# Side-chain changes in a minibinder against RelE

The target is the addiction module toxin RelE from the Parcubacteria group.

Target sequence: MLCAIKTKTFEKSLKKLKSSGQLKEAIKLDIERIINLLENEEKLPIEYRDHALTGDYIGQMECHIRGDLLLIYKIQKDQLVLVLVDIGTHSYLFG

Starting binder: MSKYERLARDFMRFAKREGISTPVQASRAAKTFADENGNLEDAEEVLRFARHAMAAFRRYLRRRAGLPPNQ

Modelled complex:
């Protein structure tokens, strides 16, 4: 089991989504489901299309929450940590 | 001393006081400390804290068991 730790970057990005009205109830439920599955070290359902990032983001993972919204995270099993790195649309994150 | 080392030291004081004795308990305590006391900007800072905290916790468990450090 892993414990999710939020970065300040993630919190700021989440706050932006909330203030812009993009954090609808269905999206909140998807985020909670994804985090719970990752904390329990379970495979994400295929609809979340999780995959490893490359280049400057090597070691980080991406999954698709809903629509064009992405969660960026990193698993560090030897420290029992799930890092919530960032959240946002592809253009916001990678621009 | 780095902020991650100070935060890990403070975490270890808490862990000892609360009788935390398993890696899962330590991970939960580290999350709590990061939420309340860490101003950890990005993944690198979070992982640096986590590494220091877990290393300190492993050293503590080994000392309680009478083992030398890093064995």
């Amino acid at each position: 089991m892993l414990c999710a730790i939020k970065t300040k970057t993630f919190e700021k990005s989440l706050k932006k989504l909330k203030s812009s009205g993009q954090l609808k109830e269905a999206i909140k439920l998807d985020i909670e489901r994804i985090i719970n599955l990752l904390e329990n070290e379970e495979k994400l359902p295929i609809e979340y299309r999780d995959h490893a990032l490359t280049g400057d983001y090597i070691g980080q993972m991406e999954c698709h929450i809903r629509g064009d919204l992405l969660l960026i995270y990193k698993i560090q099993k030897d420290q029992l940590v799930l890092v919530l790195v960032d959240i946002g649309t592809h253009s916001y994150l990678f621009g | 001393m780095s902020k991650y080392e100070r935060l890990a030291r403070d975490f270890m004081r808490f862990a000892k006081r609360e009788g935390i004795s398993t890696p899962v308990q330590a991970s939960r305590a580290a999350k709590t400390f990061a939420d309340e006391n860490g101003n950890l900007e990005d993944a690198e800072e979070v992982l640096r804290f986590a590494r220091h905290a877990m290393a300190a916790f492993r050293r503590y468990l080994r000392r309680r068991a009478g083992l030398p450090p890093n064995q």

All structures and outcomes described here are model predictions; none comes from an experiment.

## 1. Pro23Gly + Glu41Lys

This candidate is far less likely to bind, by the model, and has no reliable placement on the target. The binder's loop residue Glu41 originally hydrogen-bonds through its backbone to target Lys8 and Thr9 and forms a salt bridge with target Lys12. Lysine plausibly turns that attraction into repulsion, while glycine may loosen helix 2 where Pro23 grazed target Leu80. The starting design remains the running best.

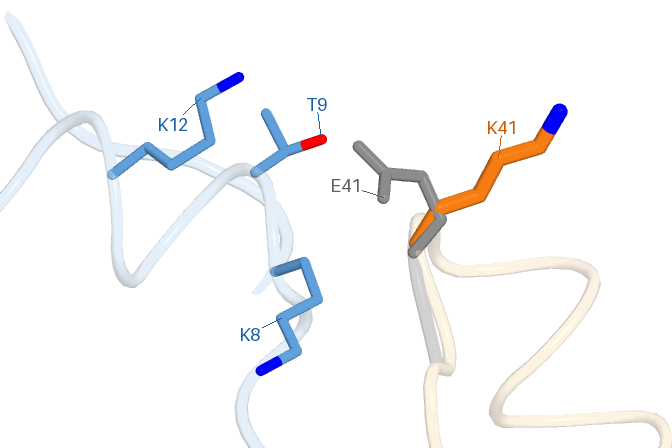
Glu41Lys near target Lys8, Thr9 and Lys12, with the old side chain gray, the new one orange and target residues blue. These views use one predicted model apiece and draw its polar contacts as dashes; a bond that most other predictions lack is treated as absent in the text.

## 2. Arg28Lys + Asp35Glu + Glu36Arg + Asn39Asp

Predicted binding is improved, and this becomes the running best. In the binder's helix 2, Lys28 rests against target Cys3 as arginine did, and Ser27 now joins it. Glu35 and Arg36 have no lasting target contacts. Loop residue Asp39 still only brushes target Lys8, whose charge it may complement, but no single change can be credited.

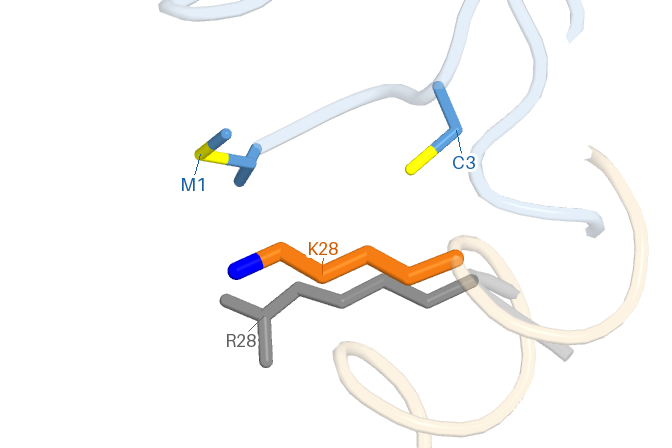
Arg28Lys beside target Met1 and Cys3.

## 3. Pro23Trp + Ser27Leu + Val46His + Ala50Gln

The candidate is expected to be a much weaker binder and is discarded. The model cannot place it with confidence. Previously, binder Ser27 lay against target Cys3 and Leu80, Val46 against Ile5, Thr7 and Val83, and Ala50 against Gln79. Every replacement is larger, so crowding is a reasonable suspicion.

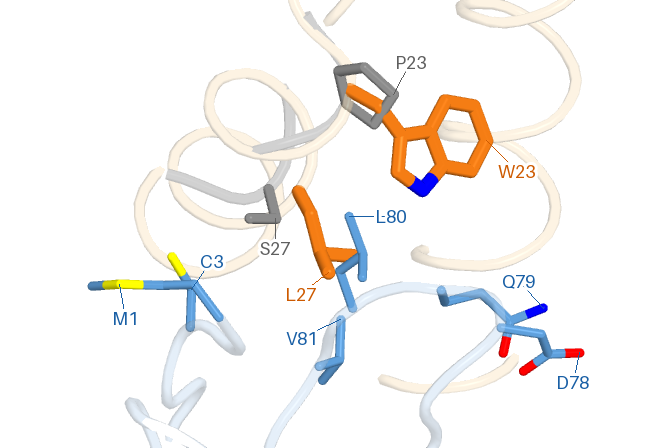
Ser27Leu and Pro23Trp laid onto the earlier pose, near target Cys3, Gln79 and Leu80.

## 4. Asp39Pro + Ala50Leu

This pair is predicted to impair binding severely and is not kept. Leu50, in the binder's helix 3, still meets target Gln79, but the pose shifts. Despite some new contacts, binder residues 27 and 28 leave target Cys3, and Lys31 loses its hydrogen bond to the backbone of target Ala4. Either leucine's bulk or proline's constraint on the loop could be responsible.

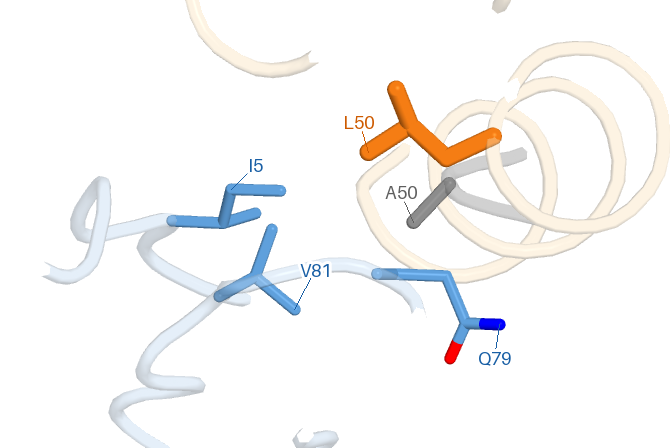
Ala50Leu among target Ile5, Gln79 and Val81.

## 5. Glu41Ala + Ala43Phe

Predicted binding is greatly reduced, so the running best stands. No dependable complex emerges. Alanine at binder position 41 cannot form the salt bridge to target Lys12, and phenylalanine may not fit where the small Ala43 of helix 3 touched target Val85.

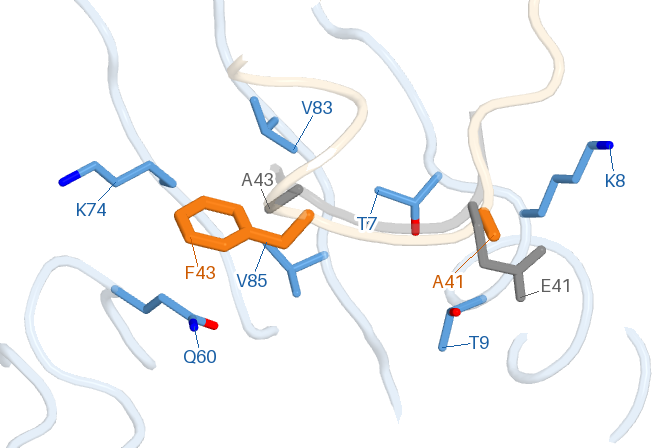
Glu41Ala and Ala43Phe near target Lys8, Thr9, Val83 and Val85.

## 6. Lys31Arg + Leu40Pro + Asp42Asn + Arg58Lys

By the model, this candidate is far less likely to bind, and it is dropped. Its position on the target is uncertain. Binder Lys31 had contacted target Cys3 and Ala4, and Leu40 had shared a backbone hydrogen bond with target Lys8. Proline lacks an amide hydrogen and restricts the backbone, so it may disrupt this pairing, although the other changes could contribute.

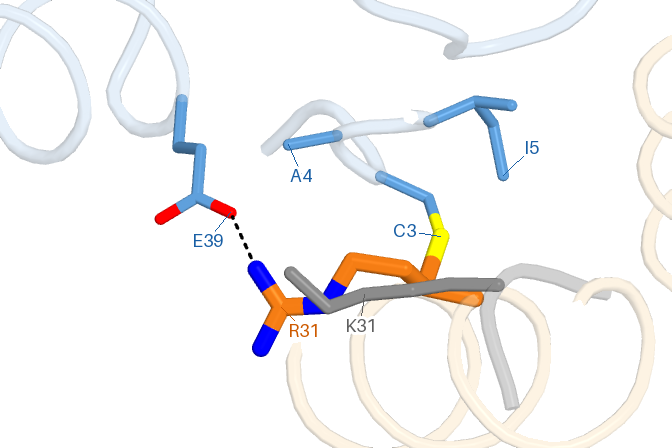
Lys31Arg near target Cys3, Ala4, Ile5 and Glu39.

## 7. Ile20Val + Glu45Asp

The candidate is predicted to bind more tightly and becomes the running best. Neither binder position, 20 in a loop or 45 in helix 3, holds a steady target contact before or after shortening. Binder Gly38, however, gains a backbone hydrogen bond to target Lys8, suggesting an indirect adjustment of the binding loop.

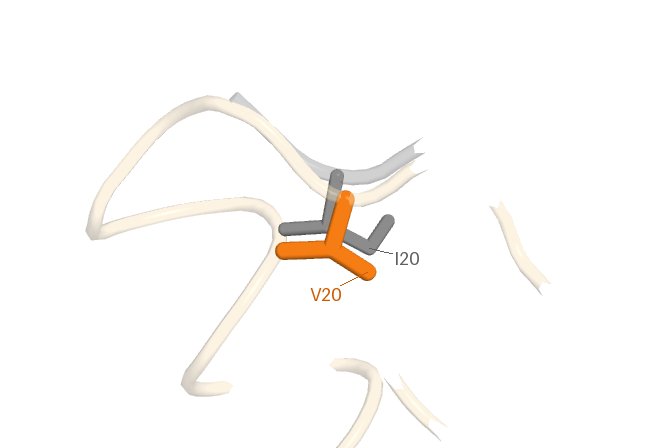
Ile20Val, with no target residue close enough to be drawn.

## 8. Glu41Ala + Arg58Lys

The result is expected to be a weaker binder and is set aside. Binder Ala41 preserves the backbone bonds to target Lys8 and Thr9 but gives up the salt bridge to Lys12. In helix 3, Lys58 loses the hydrogen bond that arginine makes to the backbone of target Asp78 in the running best. Since the complex survives Glu41Ala here, Phe43 may explain the larger loss in candidate 5, though the backgrounds differ.

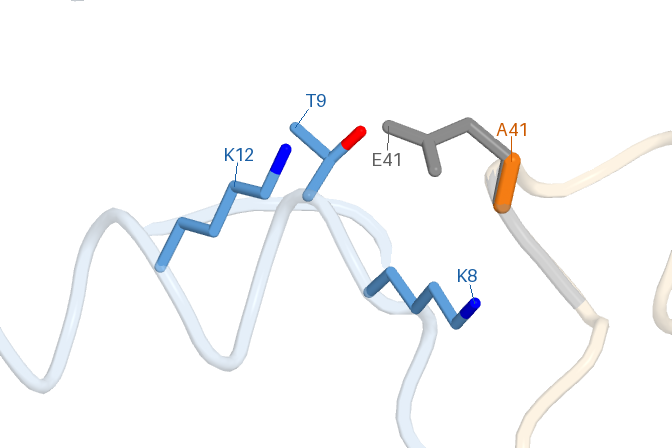
Glu41Ala beside target Lys8, Thr9 and Lys12.

## 9. Leu47Asn + Met54Val

Predicted binding is sharply reduced, and neither change is retained. Leu47, in the binder's helix 3, spans target Lys74, Gln76 and Val83, whereas the polar asparagine reaches only Gln76. Binder Val46 also loses target Thr7, while Val54 keeps methionine's contact with Gln79. Reduced nonpolar packing against the target's strands is a likely cause.

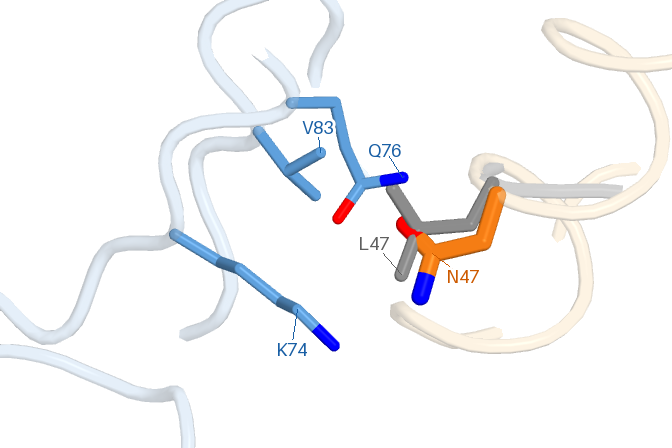
Leu47Asn facing target Lys74, Gln76 and Val83.

## 10. Glu41Lys + Arg58Trp

This candidate is predicted to bind much more weakly and is rejected. Binder Lys41 keeps its backbone bonds, but the salt bridge to target Lys12 disappears, as do the hydrogen bonds from binder residue 58 to target Asp78 and from Gly38 to target Lys8. The drop exceeds that of candidate 8, consistent with repulsion between lysines, although tryptophan may add to it.

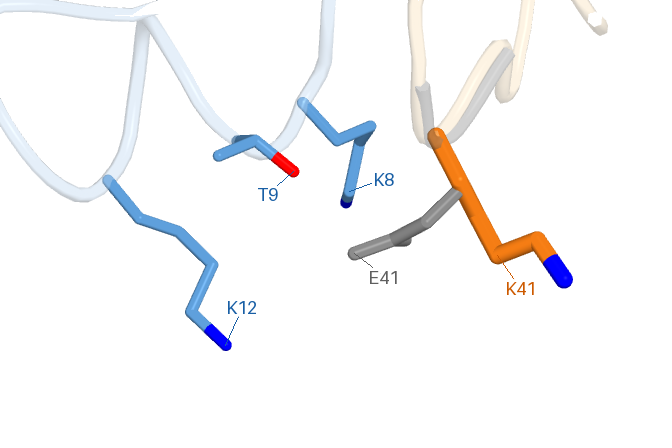
Glu41Lys next to target Lys8, Thr9 and Lys12.

## 11. Ser27Ala + Ala30Met

These changes are predicted to improve binding, and both enter the running best. In the binder's helix 2, Ala27 retains serine's contacts with target Cys3 and Leu80. Met30 lightly touches target Ile5, Gln79 and Val81, where alanine approached only Ile5. Removing a hydroxyl and extending a flexible nonpolar side chain may both suit this largely hydrophobic surface.

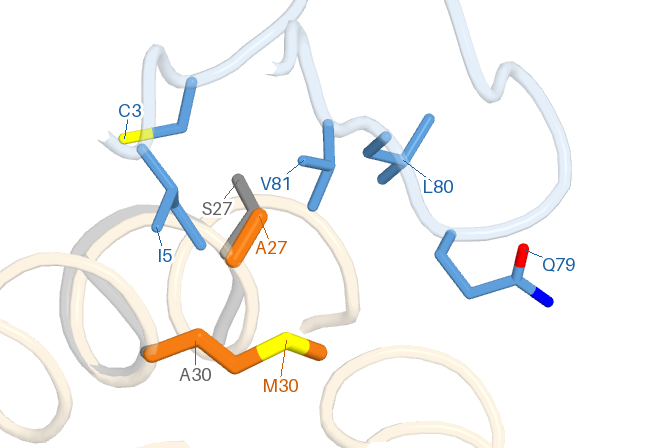
Ser27Ala and Ala30Met against target Cys3, Ile5, Gln79, Leu80 and Val81.

## 12. Val24Gln + Asp39Gly

Predicted binding is essentially unchanged, and the running best is retained. Gln24, in the binder's helix 2, lies against target Met1 and hydrogen-bonds to its backbone, where valine only skimmed Met1 and Leu80. Binder Gly39 brushes target Lys8. The added bond at the target's terminus brings no evident net benefit.

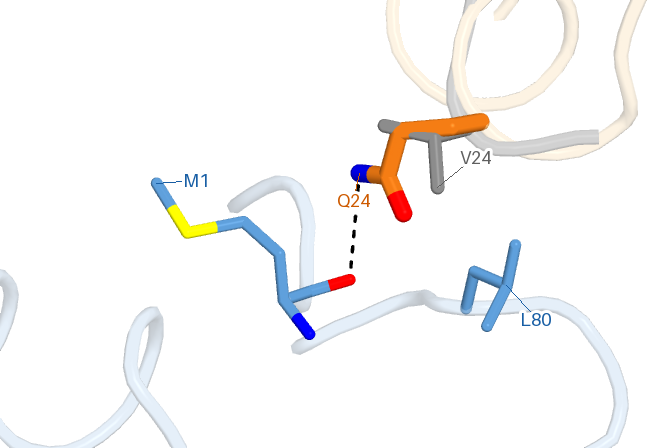
Val24Gln near target Met1 and Leu80.

## 13. Lys28Arg + Pro68Ser

The candidate is about as likely to bind as the running best, by the model, and does not replace it. Binder residue 28 contacts target Cys3 with either long, basic side chain, and residue 68 has no stable contact in either form. This suggests that Arg28Lys contributed little to the gain in candidate 2.

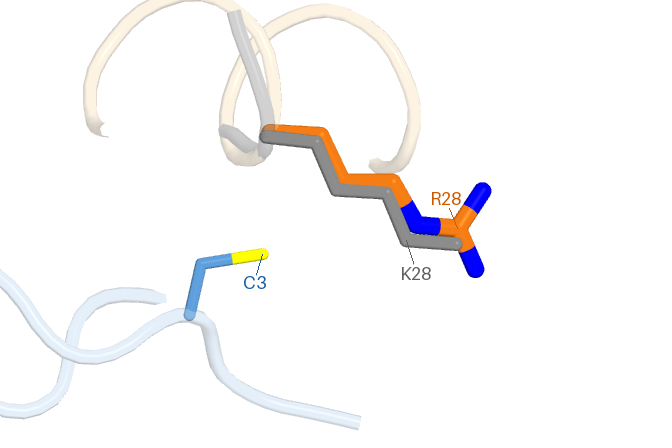
Lys28Arg beside target Cys3.

## 14. Val24Gln + Val46Arg

This is expected to be a far weaker binder and is not carried forward. The model finds no convincing arrangement of the two chains. Because Gln24 was tolerated in candidate 12, suspicion falls on binder Arg46, which puts a long, charged side chain where valine nestled among target Ile5, Thr7 and Val83.

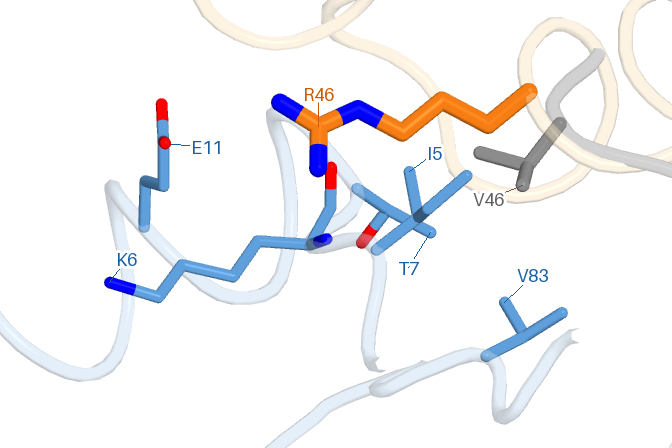
Val46Arg laid onto the earlier pose, near target Ile5, Thr7, Glu11 and Val83.

## 15. Met30Ala + Glu35Gln

The candidate is predicted to bind more weakly, so the running best holds. Binder Ala30 no longer reaches target Gln79 or Val81, and Gln35, like glutamate, makes no persistent contact. Binder Lys31 trades its hydrogen bond to target Ala4 for packing there and a salt bridge to target Glu39, while Arg58 releases target Asp78. This supports a role for Met30 without isolating it.

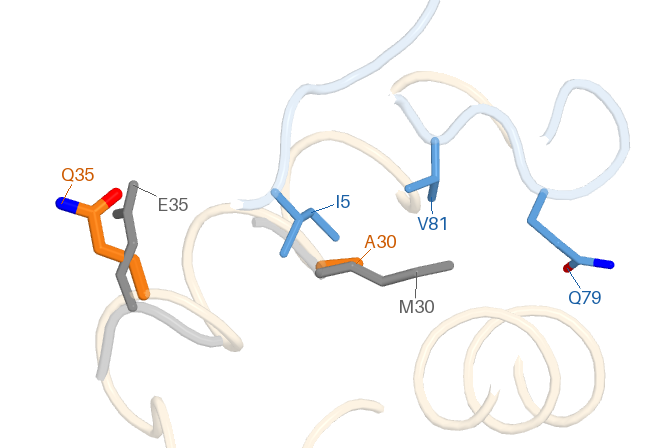
Met30Ala near target Ile5, Gln79 and Val81.

## 16. Ala27Ile + Leu47Glu

Predicted binding is reduced, and both changes are left behind. Binder Glu47 gains a salt bridge to target Lys74 and a backbone hydrogen bond with Gln76, but loses Val83, as asparagine did. Ile27 still meets target Cys3 and Leu80, yet binder Lys28 leaves Cys3 and Arg58 loses its bond to target Asp78. The new polar contacts apparently cannot offset these losses.

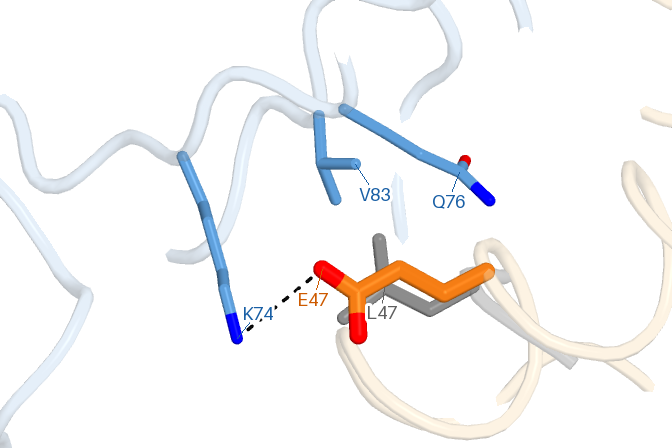
Leu47Glu among target Lys74, Gln76 and Val83.

## 17. Ala34Asp + Glu41Ile + Val46Met + Arg58Lys

This combination is predicted to impair binding greatly and is not adopted. Binder Ile41 loses the salt bridge to target Lys12, Met46 loses target Thr7, and Lys58 merely grazes target Asp78. Asp34 brings a charge near the nonpolar target Ile5, and the backbone bond between binder Leu40 and target Lys8 also disappears. The damage cannot be assigned to one change.

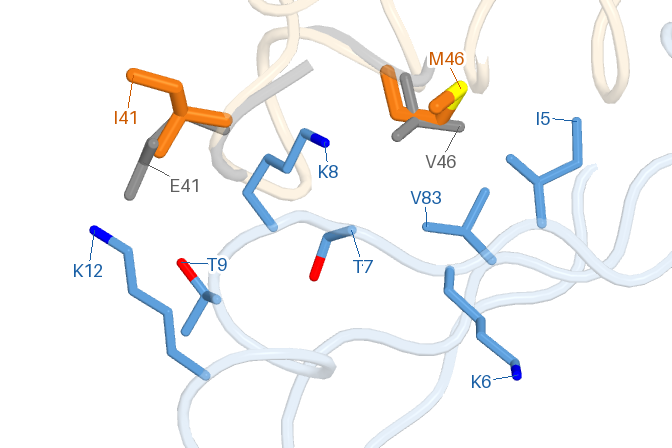
Glu41Ile and Val46Met near target Ile5, Thr7, Lys8, Lys12 and Val83.

## What the predictions favor

The best design overall is candidate 11, which is expected to be a much stronger binder than the start and has a confidently modelled interface. It carries Ile20Val + Ser27Ala + Arg28Lys + Ala30Met + Asp35Glu + Glu36Arg + Asn39Asp + Glu45Asp.

Final binder: MSKYERLARDFMRFAKREGVSTPVQAAKAMKTFAERNGDLEDAEDVLRFARHAMAAFRRYLRRRAGLPPNQ

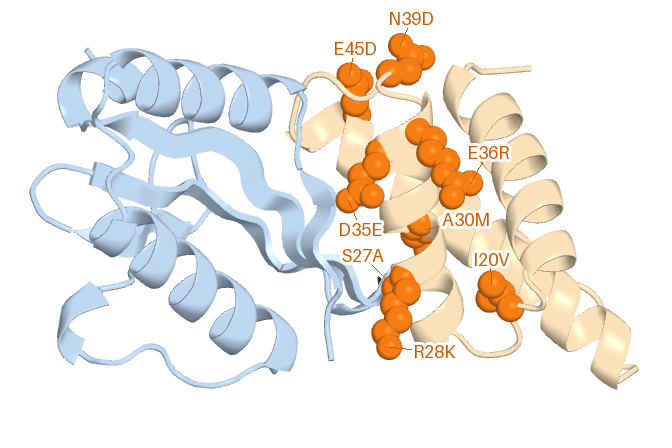
The final complex, with the target pale blue, the binder pale orange and side chains that differ from the start as orange spheres.

The predictions favor nonpolar packing on the target's strands: binder Val46 against Ile5, Thr7 and Val83, Leu47 against Lys74, Gln76 and Val83, and Met30 reaching toward Val81. Small side chains appear to suit binder positions 27, 43 and 50, which face target Cys3 and Leu80, Val85, and Gln79, respectively. Position 28 accepts lysine or arginine.

Around this packing, the model favors backbone hydrogen bonds from binder Gly38, Leu40 and Glu41 to the target's Lys8–Thr9 segment, with an acidic side chain at 41 for target Lys12. Binder Lys31 and Arg58 add bonds to the backbone of target Ala4 and Asp78.

Though mostly tested in combination, the changes to avoid are loss or reversal of the charge at binder position 41, larger or polar residues at 46, polar residues at 47, bulk at 27, 43 or 50, replacement of Arg58, and proline at 39 or 40.